Q: The target is a DUF721 domain-containing protein from Actinomycetota: MESKYPTKINAEKNDLGINFSKSKKIDSYFSKNKYKWSDEISVGPVLNNTSVIYTESSRVKNLIELEEQKILIDIEKKAGVKLISIDVQILNNQQ

The binder is a nanobody, numbered sequentially along its chain, that starts as: QVQLVESGGGMVQPGGSLRLSCAASGFTISKDASSWVRRAPGKGPEWVSTIEPSTGEASYADSVKGRFTISRDNAKNTLYLQMNSLKPEDTALYYCATYYVERPGLRTHWGQGTQVTVSS

Here is the predicted structure of the unmutated complex.
């Protein structure tokens, strides 16, 4: 196993799911489909079919986690991106 | 063991340039995805840029596209953010983050941040 990440030919074996174009689609999704907390988040990369989202609010993290499955389904429907989870990172005094 | 240390911040006039560095130790930075994330006074975190290790693809927030360039030097195990045409709005504490795939899920490592101040 010489490569940390598979080649394009072997993408089916890679469950890592690194794809930066997906993060742009998700960012656009949140811009067009407002939640109460949409202005309190910043969309990061998609890694291992997981969308990384930044906030400084533990309240927002909890809200996202409670609605996660609904959000994942809606992202796939409206933005064409299939995700397995959302990873919410708090960056502030609560790190 | 894993450590990320940012440097290269400072005070600069509008229109100026800075290059931020993020030195990695305890792991090989080119094998993981890495991002720059900033936090301006009175605002929450804002994603700035990400570089993908396997494809080398770089992505940028619209607010910095065309002005900032993410890159890395594999020989020095260091991530960079070249910041040009700086504006007062770019004033922030800049962090590097790396995303280590951990089954199940992801583990994120953060640096401590380096301050960039853009003012007359």
């Amino acid at each position: 196993m010489e490569s940390k990440y598979p080649t394009k030919i072997n993408a089916e074996k890679n469950d890592l799911g690194i794809n930066f174009s997906k993060s742009k689609k998700i960012d656009s999704y949140f811009s067009k489909n407002k939640y109460k907390w949409s202005d309190e988040i910043s969309v990061g990369p998609v890694l291992n079919n997981t969308s990384v989202i930044y906030t400084e609010s533990s309240r927002v993290k909890n809200l996202i986690e409670l609605e996660e499955q609904k959000i994942l389904i809606d992202i796939e429907k409206k933005a064409g991106v299939k995700l397995i989870s959302i990873d919410v990172q708090i960056l502030n005094n609560q790190q | 063991q894993v450590q990320l240390v940012e440097s290269g911040g400072g005070m600069v006039q509008p229109g100026g340039s800075l290059r931020l560095s993020c030195a990695a130790s305890g792991f090989t930075i080119s094998k993981d995805a890495s991002s720059w994330v900033r936090r301006a006074p009175g605002k929450g975190p804002e994603w700035v840029s990400t570089i993908e290790p396997s494809t080398g693809e770089a992505s940028y927030a619209d607010s910095v596209k065309g002005r900032f360039t993410i890159s890395r030097d594999n020989a020095k195990n260091t991530l960079y953010l070249q910041m040009n045409s700086l504006k007062p709005e770019d004033t922030a504490l800049y962090y590097c983050a790396t995303y280590y795939v951990e089954r199940p899920g992801l583990r994120t490592h953060w640096g401590q941040g380096t301050q960039v101040t853009v003012s007359s």

Where do they meet?

A: All structures and outcomes here come from scoring computer-built complexes, not from measurement. The binder's framework residues V37, P45, W47, Y95 and W110 cover the target's strands around Y54 and L91. In its CDR3 loop, Y99 hydrogen-bonds to target Y54, while CDR2 residues T50, E52, E57 and S59 gather around F20 on a target helix.

Q: How does the binder fare with K31R, in CDR1?

A: K31 only grazes target Y5. Predicted affinity is essentially unchanged, so the starting design remains the incumbent, the best so far. Arginine brushes target M1, E2 and Y5, while binder E57 loses contact with target F20. Exchanging positive side chains at the rim probably matters little.

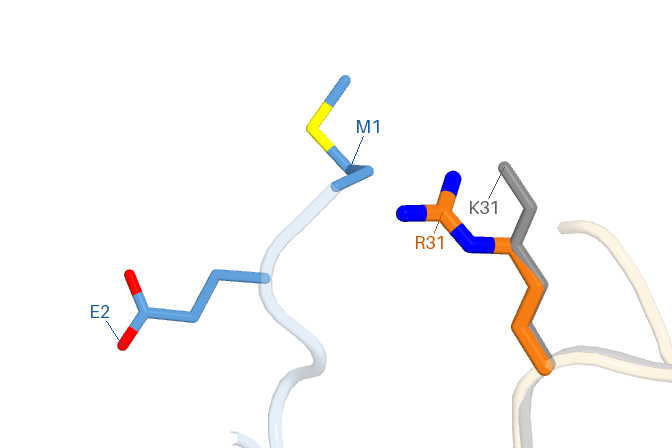
K31R near target M1 and E2, with the old binder laid onto the new pose, the old side chain gray, the new one orange and target residues blue. Each close-up shows one of several predicted models, with close polar atoms joined by dashes; the text follows the consensus of the predictions, so the two can differ.

Q: What about D32F, next door?

A: D32 also lightly touches target Y5. This candidate is inferior by the score and is dropped. Its pose is too uncertain for contacts to explain why.

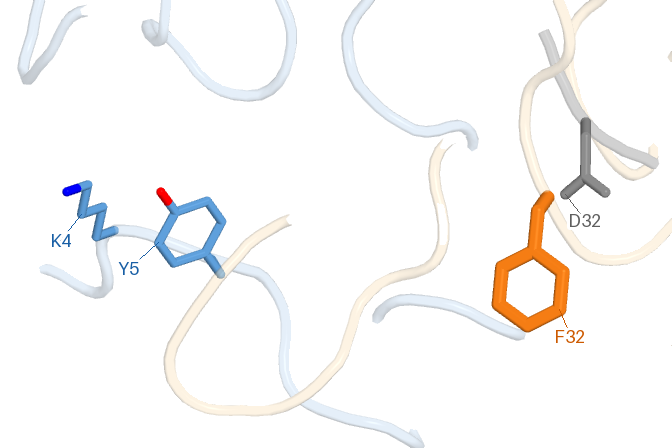
D32F with target K4 and Y5.

Q: What does V101I do in CDR3?

A: V101 just reaches target N48. Predicted affinity increases, and this candidate becomes the incumbent. Isoleucine rests against N48, and binder W110 gains contact with target Q89. The extra carbon plausibly closes a small gap while keeping valine's branched shape.

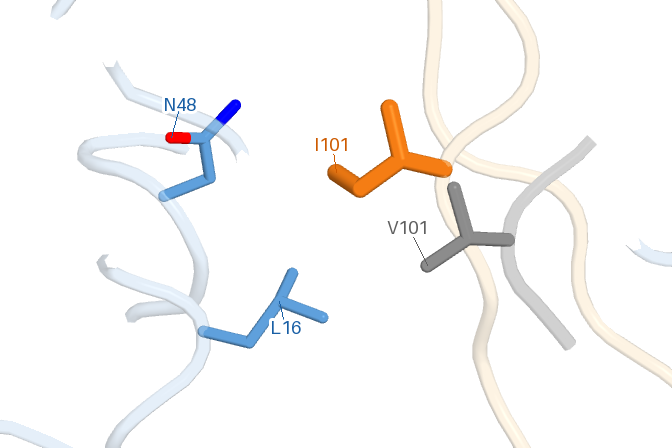
V101I with target L16 and N48.

Q: And L106S, in the same loop?

A: L106 lies against target L47 and D87. The change is computed to be unfavorable, so leucine stays. Serine holds no lasting contact, the binder shifts, and its I101 leaves target N48. A short polar side chain probably cannot supply the nonpolar surface that helps seat this loop.

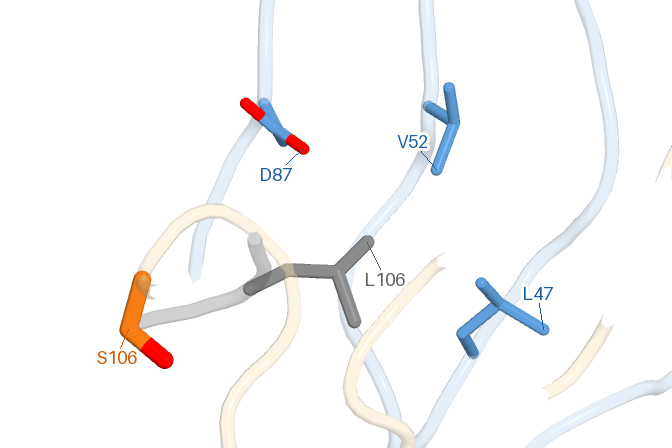
L106S with target L47, V52 and D87.

Q: How does A58T in CDR2 compare?

A: A58 sits at the edge of target F20, scarcely touching it. Predicted affinity decreases sharply, and alanine is retained. No reliable pose emerges, so it is only a guess that a branched side chain disturbs its binder neighbors E57 and S59, which lie beside that ring.

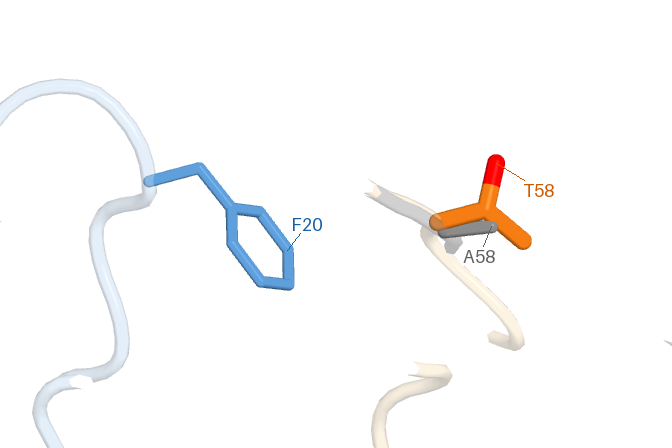
A58T with target F20.

Q: What happens with T108L in CDR3?

A: T108 both leans on target Q89 and hydrogen-bonds to it. By the score, the candidate is far inferior, and the incumbent stands. The complex cannot be modelled with confidence, but leucine is larger and has no hydroxyl, so a lost bond and crowding are both plausible.

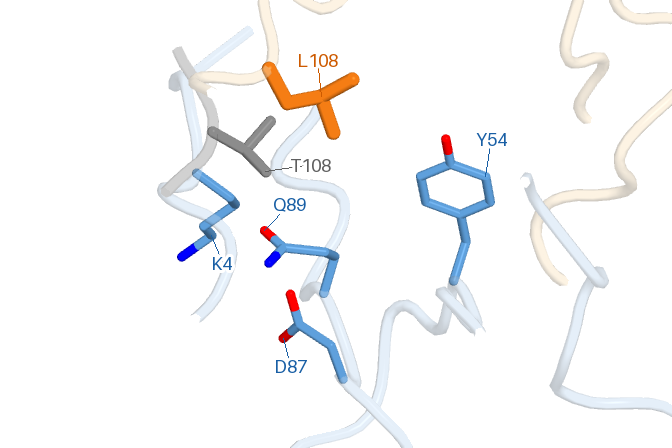
T108L with target K4, Y54, D87 and Q89.

Q: And R103L, also in CDR3?

A: R103 has no consistent partner on the target. The change is computed to be favorable and joins V101I in the incumbent. Leucine settles against target E2, although binder R39 loses a hydrogen bond to target N93. The new packing, perhaps along the carbon portion of the glutamate, may outweigh that loss.

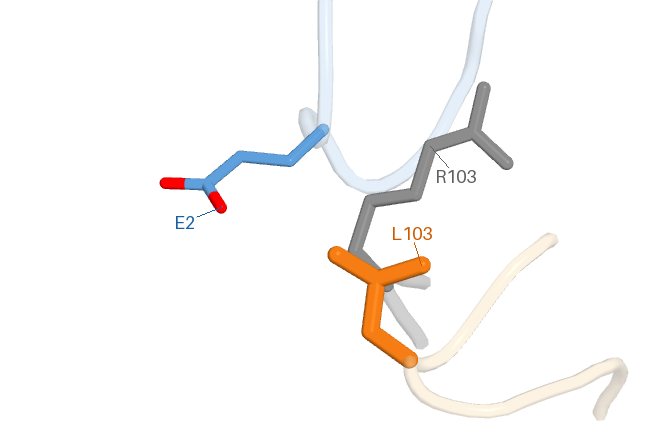
R103L with target E2, the old binder laid onto the new pose.

Q: What comes of S59F in CDR2?

A: S59 rests on target F20. There is a large decrease in predicted affinity, so serine stays. Phenylalanine still meets F20, but the pose moves: binder W47 picks up that ring while binder T50 and E52 lose it, and binder I101 parts from target Y5. The added bulk seems to displace the smaller residues fitted around F20.

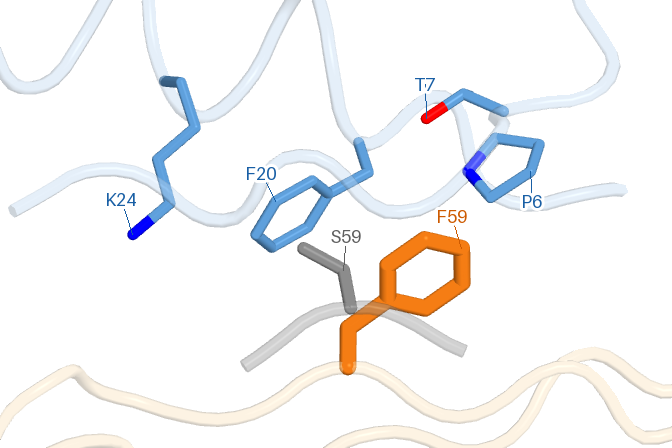
S59F with target P6, T7, F20 and K24.

Q: What about S54L, in that same loop?

A: S54 skims target L16. This candidate is inferior by the score and is set aside. Leucine finds no stable contact, binder I101 loses target Y5, and binder T108 loses its hydrogen bond to target Q89. The cost may be indirect, since both losses fall in CDR3.

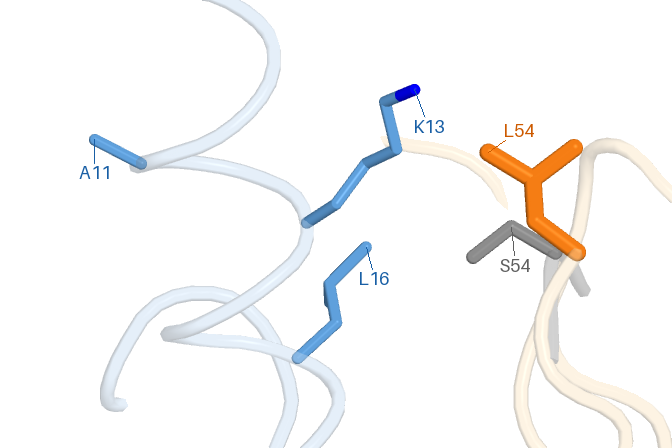
S54L with target A11, K13 and L16.

Q: How does S35L in CDR1 fare?

A: S35 makes faint contact with target P45 and Y54. The change is computed to be strongly unfavorable and is not kept. There is no dependable pose to inspect, but this position lies near the middle of the interface, where leucine may not fit.

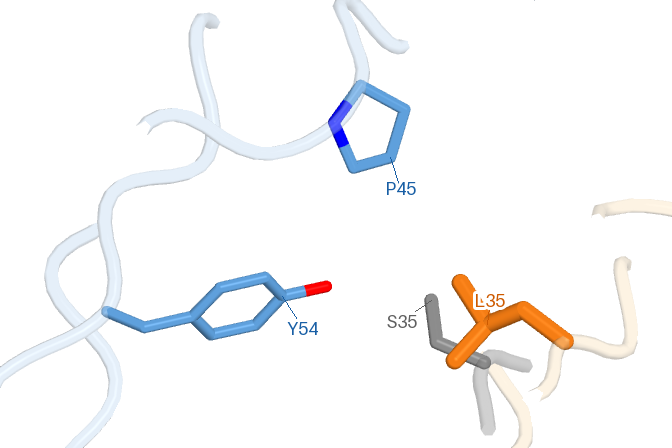
S35L with target P45 and Y54.

Q: What does S54E do?

A: The incumbent's S54 still grazes target L16. Predicted affinity decreases, so serine remains. Glutamate has no steady partner, and the binder shifts. Its R39 gains packing with target N92 and a hydrogen bond to N93, but its T50 loses target F20 and its I101 loses target Y5. As with leucine, the cost appears to arise elsewhere in the interface.

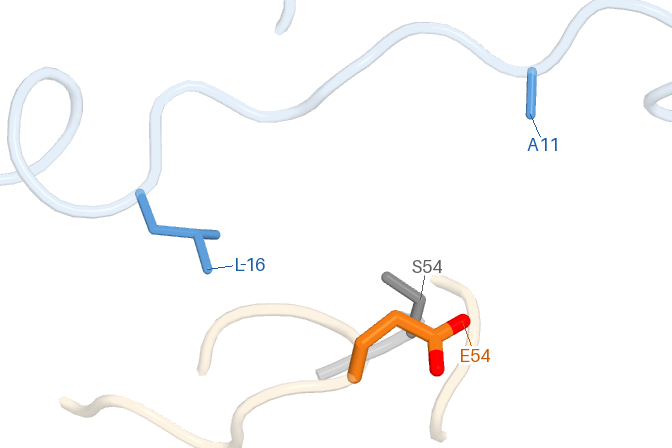
S54E with target A11 and L16.

Q: And Y99L in CDR3?

A: Y99 lies across target P45, L47 and V52 and hydrogen-bonds to target Y54. The candidate is far inferior by the score, leaving the incumbent in place. Its pose is unresolved, but leucine has neither the broad ring nor the hydroxyl, and either loss could matter.

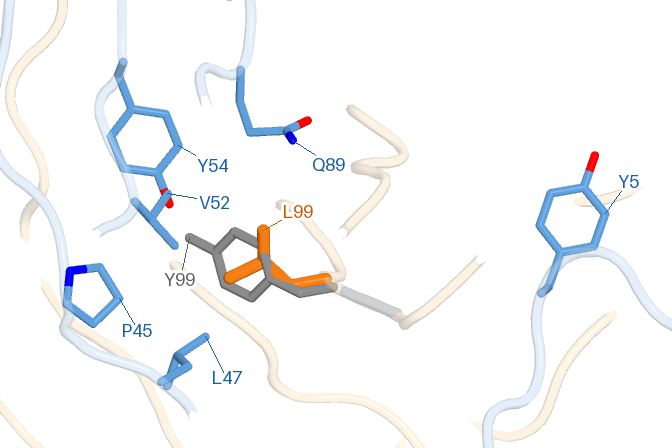
Y99L with target Y5, P45, L47, V52, Y54 and Q89.

Q: How does T108L fare now that the incumbent carries R103L?

A: T108 still touches target Q89 and hydrogen-bonds to it. Predicted affinity again decreases steeply, and threonine stays. Once more no trustworthy pose results. The same outcome in both backgrounds supports a need for a small hydrogen-bonding side chain here.

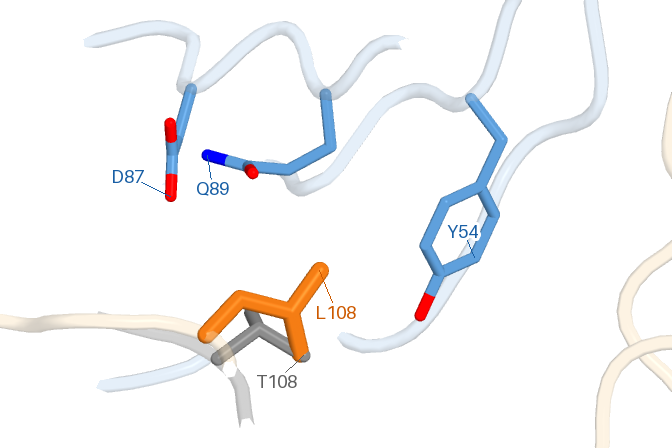
T108L with target Y54, D87 and Q89.

Q: What about P104D in CDR3?

A: P104 makes no lasting contact with the target. The candidate is superior by the score and becomes the incumbent. Aspartate makes none either, so contacts do not explain the gain. Replacing a rigid proline with a charged residue might alter the loop's shape or electrostatics.

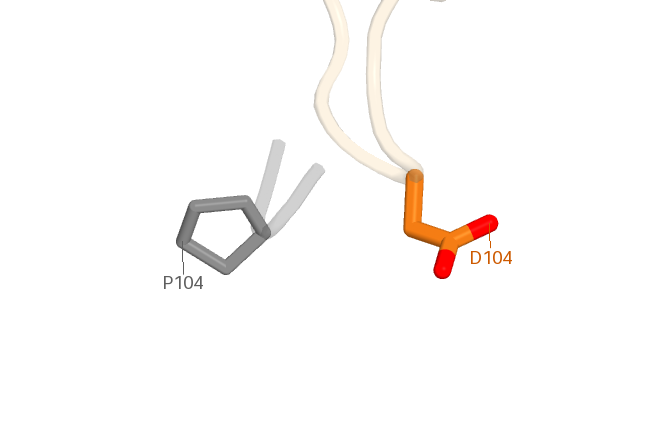
P104D, with the old binder laid onto the new pose and no target residue close enough to draw.

Q: What happens with T50N in CDR2?

A: Binder T50 touches both F20 and P45 of the target. The change is computed to be highly unfavorable and is discarded. Asparagine keeps target P45 but loses F20. Threonine's methyl group probably helps bridge these nonpolar rings in a way that a polar amide cannot.

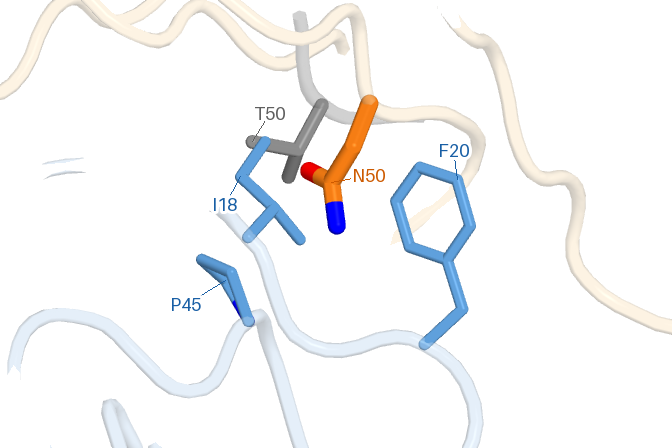
T50N with target I18, F20 and P45.

Q: And S54R?

A: In this incumbent, S54 has no regular contact with the target. Predicted affinity holds about level, so the change is not adopted. Arginine finds no steady partner either. Size alone is thus unlikely to explain the leucine and glutamate results, although those candidates lack P104D.

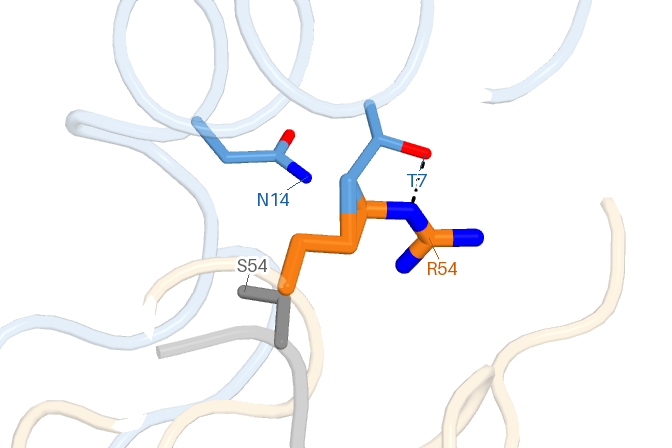
S54R with target T7 and N14.

Q: How does S35T compare?

A: S35 still lightly touches target P45 and Y54. Predicted affinity increases, and the change is kept. Threonine touches the same pair just as lightly. Elsewhere, binder P53 meets target L16, and binder R39 trades packing against target L91 for a hydrogen bond to target N93. One added methyl may adjust how the binder sits, in a space too tight for leucine.

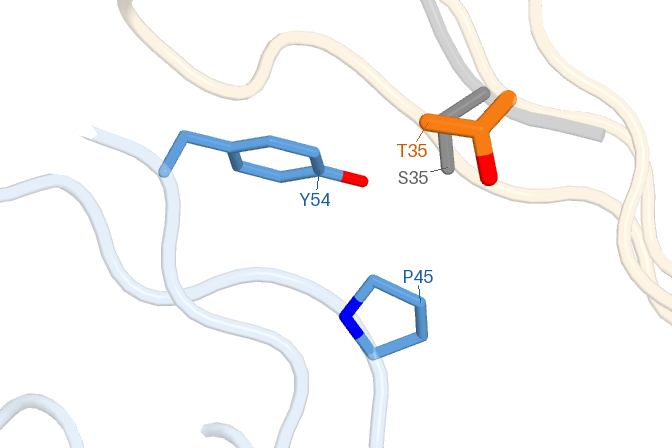
S35T with target P45 and Y54.

Q: Which design is best overall?

A: The one carrying S35T, V101I, R103L and P104D, which is far superior to the start by the score and has a confidently predicted interface: QVQLVESGGGMVQPGGSLRLSCAASGFTISKDASTWVRRAPGKGPEWVSTIEPSTGEASYADSVKGRFTISRDNAKNTLYLQMNSLKPEDTALYYCATYYIELDGLRTHWGQGTQVTVSS

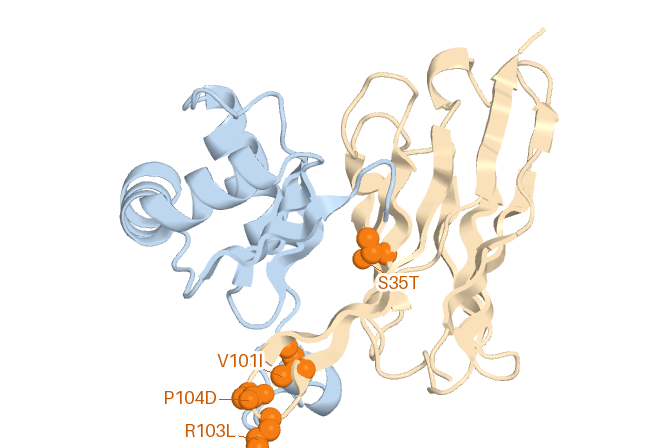
The whole final complex, with the target pale blue, the binder pale orange and side chains that differ from the start as orange spheres.

Q: What does this target want from a binder?

A: The predictions favor a nonpolar and aromatic face over target Y54 and L91. Binder V37, P45, W47, Y95 and W110 supply it, with W47 also making a backbone hydrogen bond to target S42, though no candidate tests these positions. Beside that face, they favor binder Y99 and T108, which combine packing with hydrogen bonds around target Y54 and Q89. Leucine is a poor substitute for either.

Around target F20, the preference is for compact binder residues: T50, A58 and S59. Binder position 35 likewise suits a small side chain, with threonine ahead of serine and leucine far behind. In CDR3, the predictions favor nonpolar I101, L103 and L106, along with D104, whose benefit has no evident contact behind it.

They argue against phenylalanine at binder position 32 and show no gain from leucine, glutamate or arginine at 54. Above all, they favor avoiding added bulk near target F20 and keeping the side chains that hydrogen-bond to target Y54 and Q89.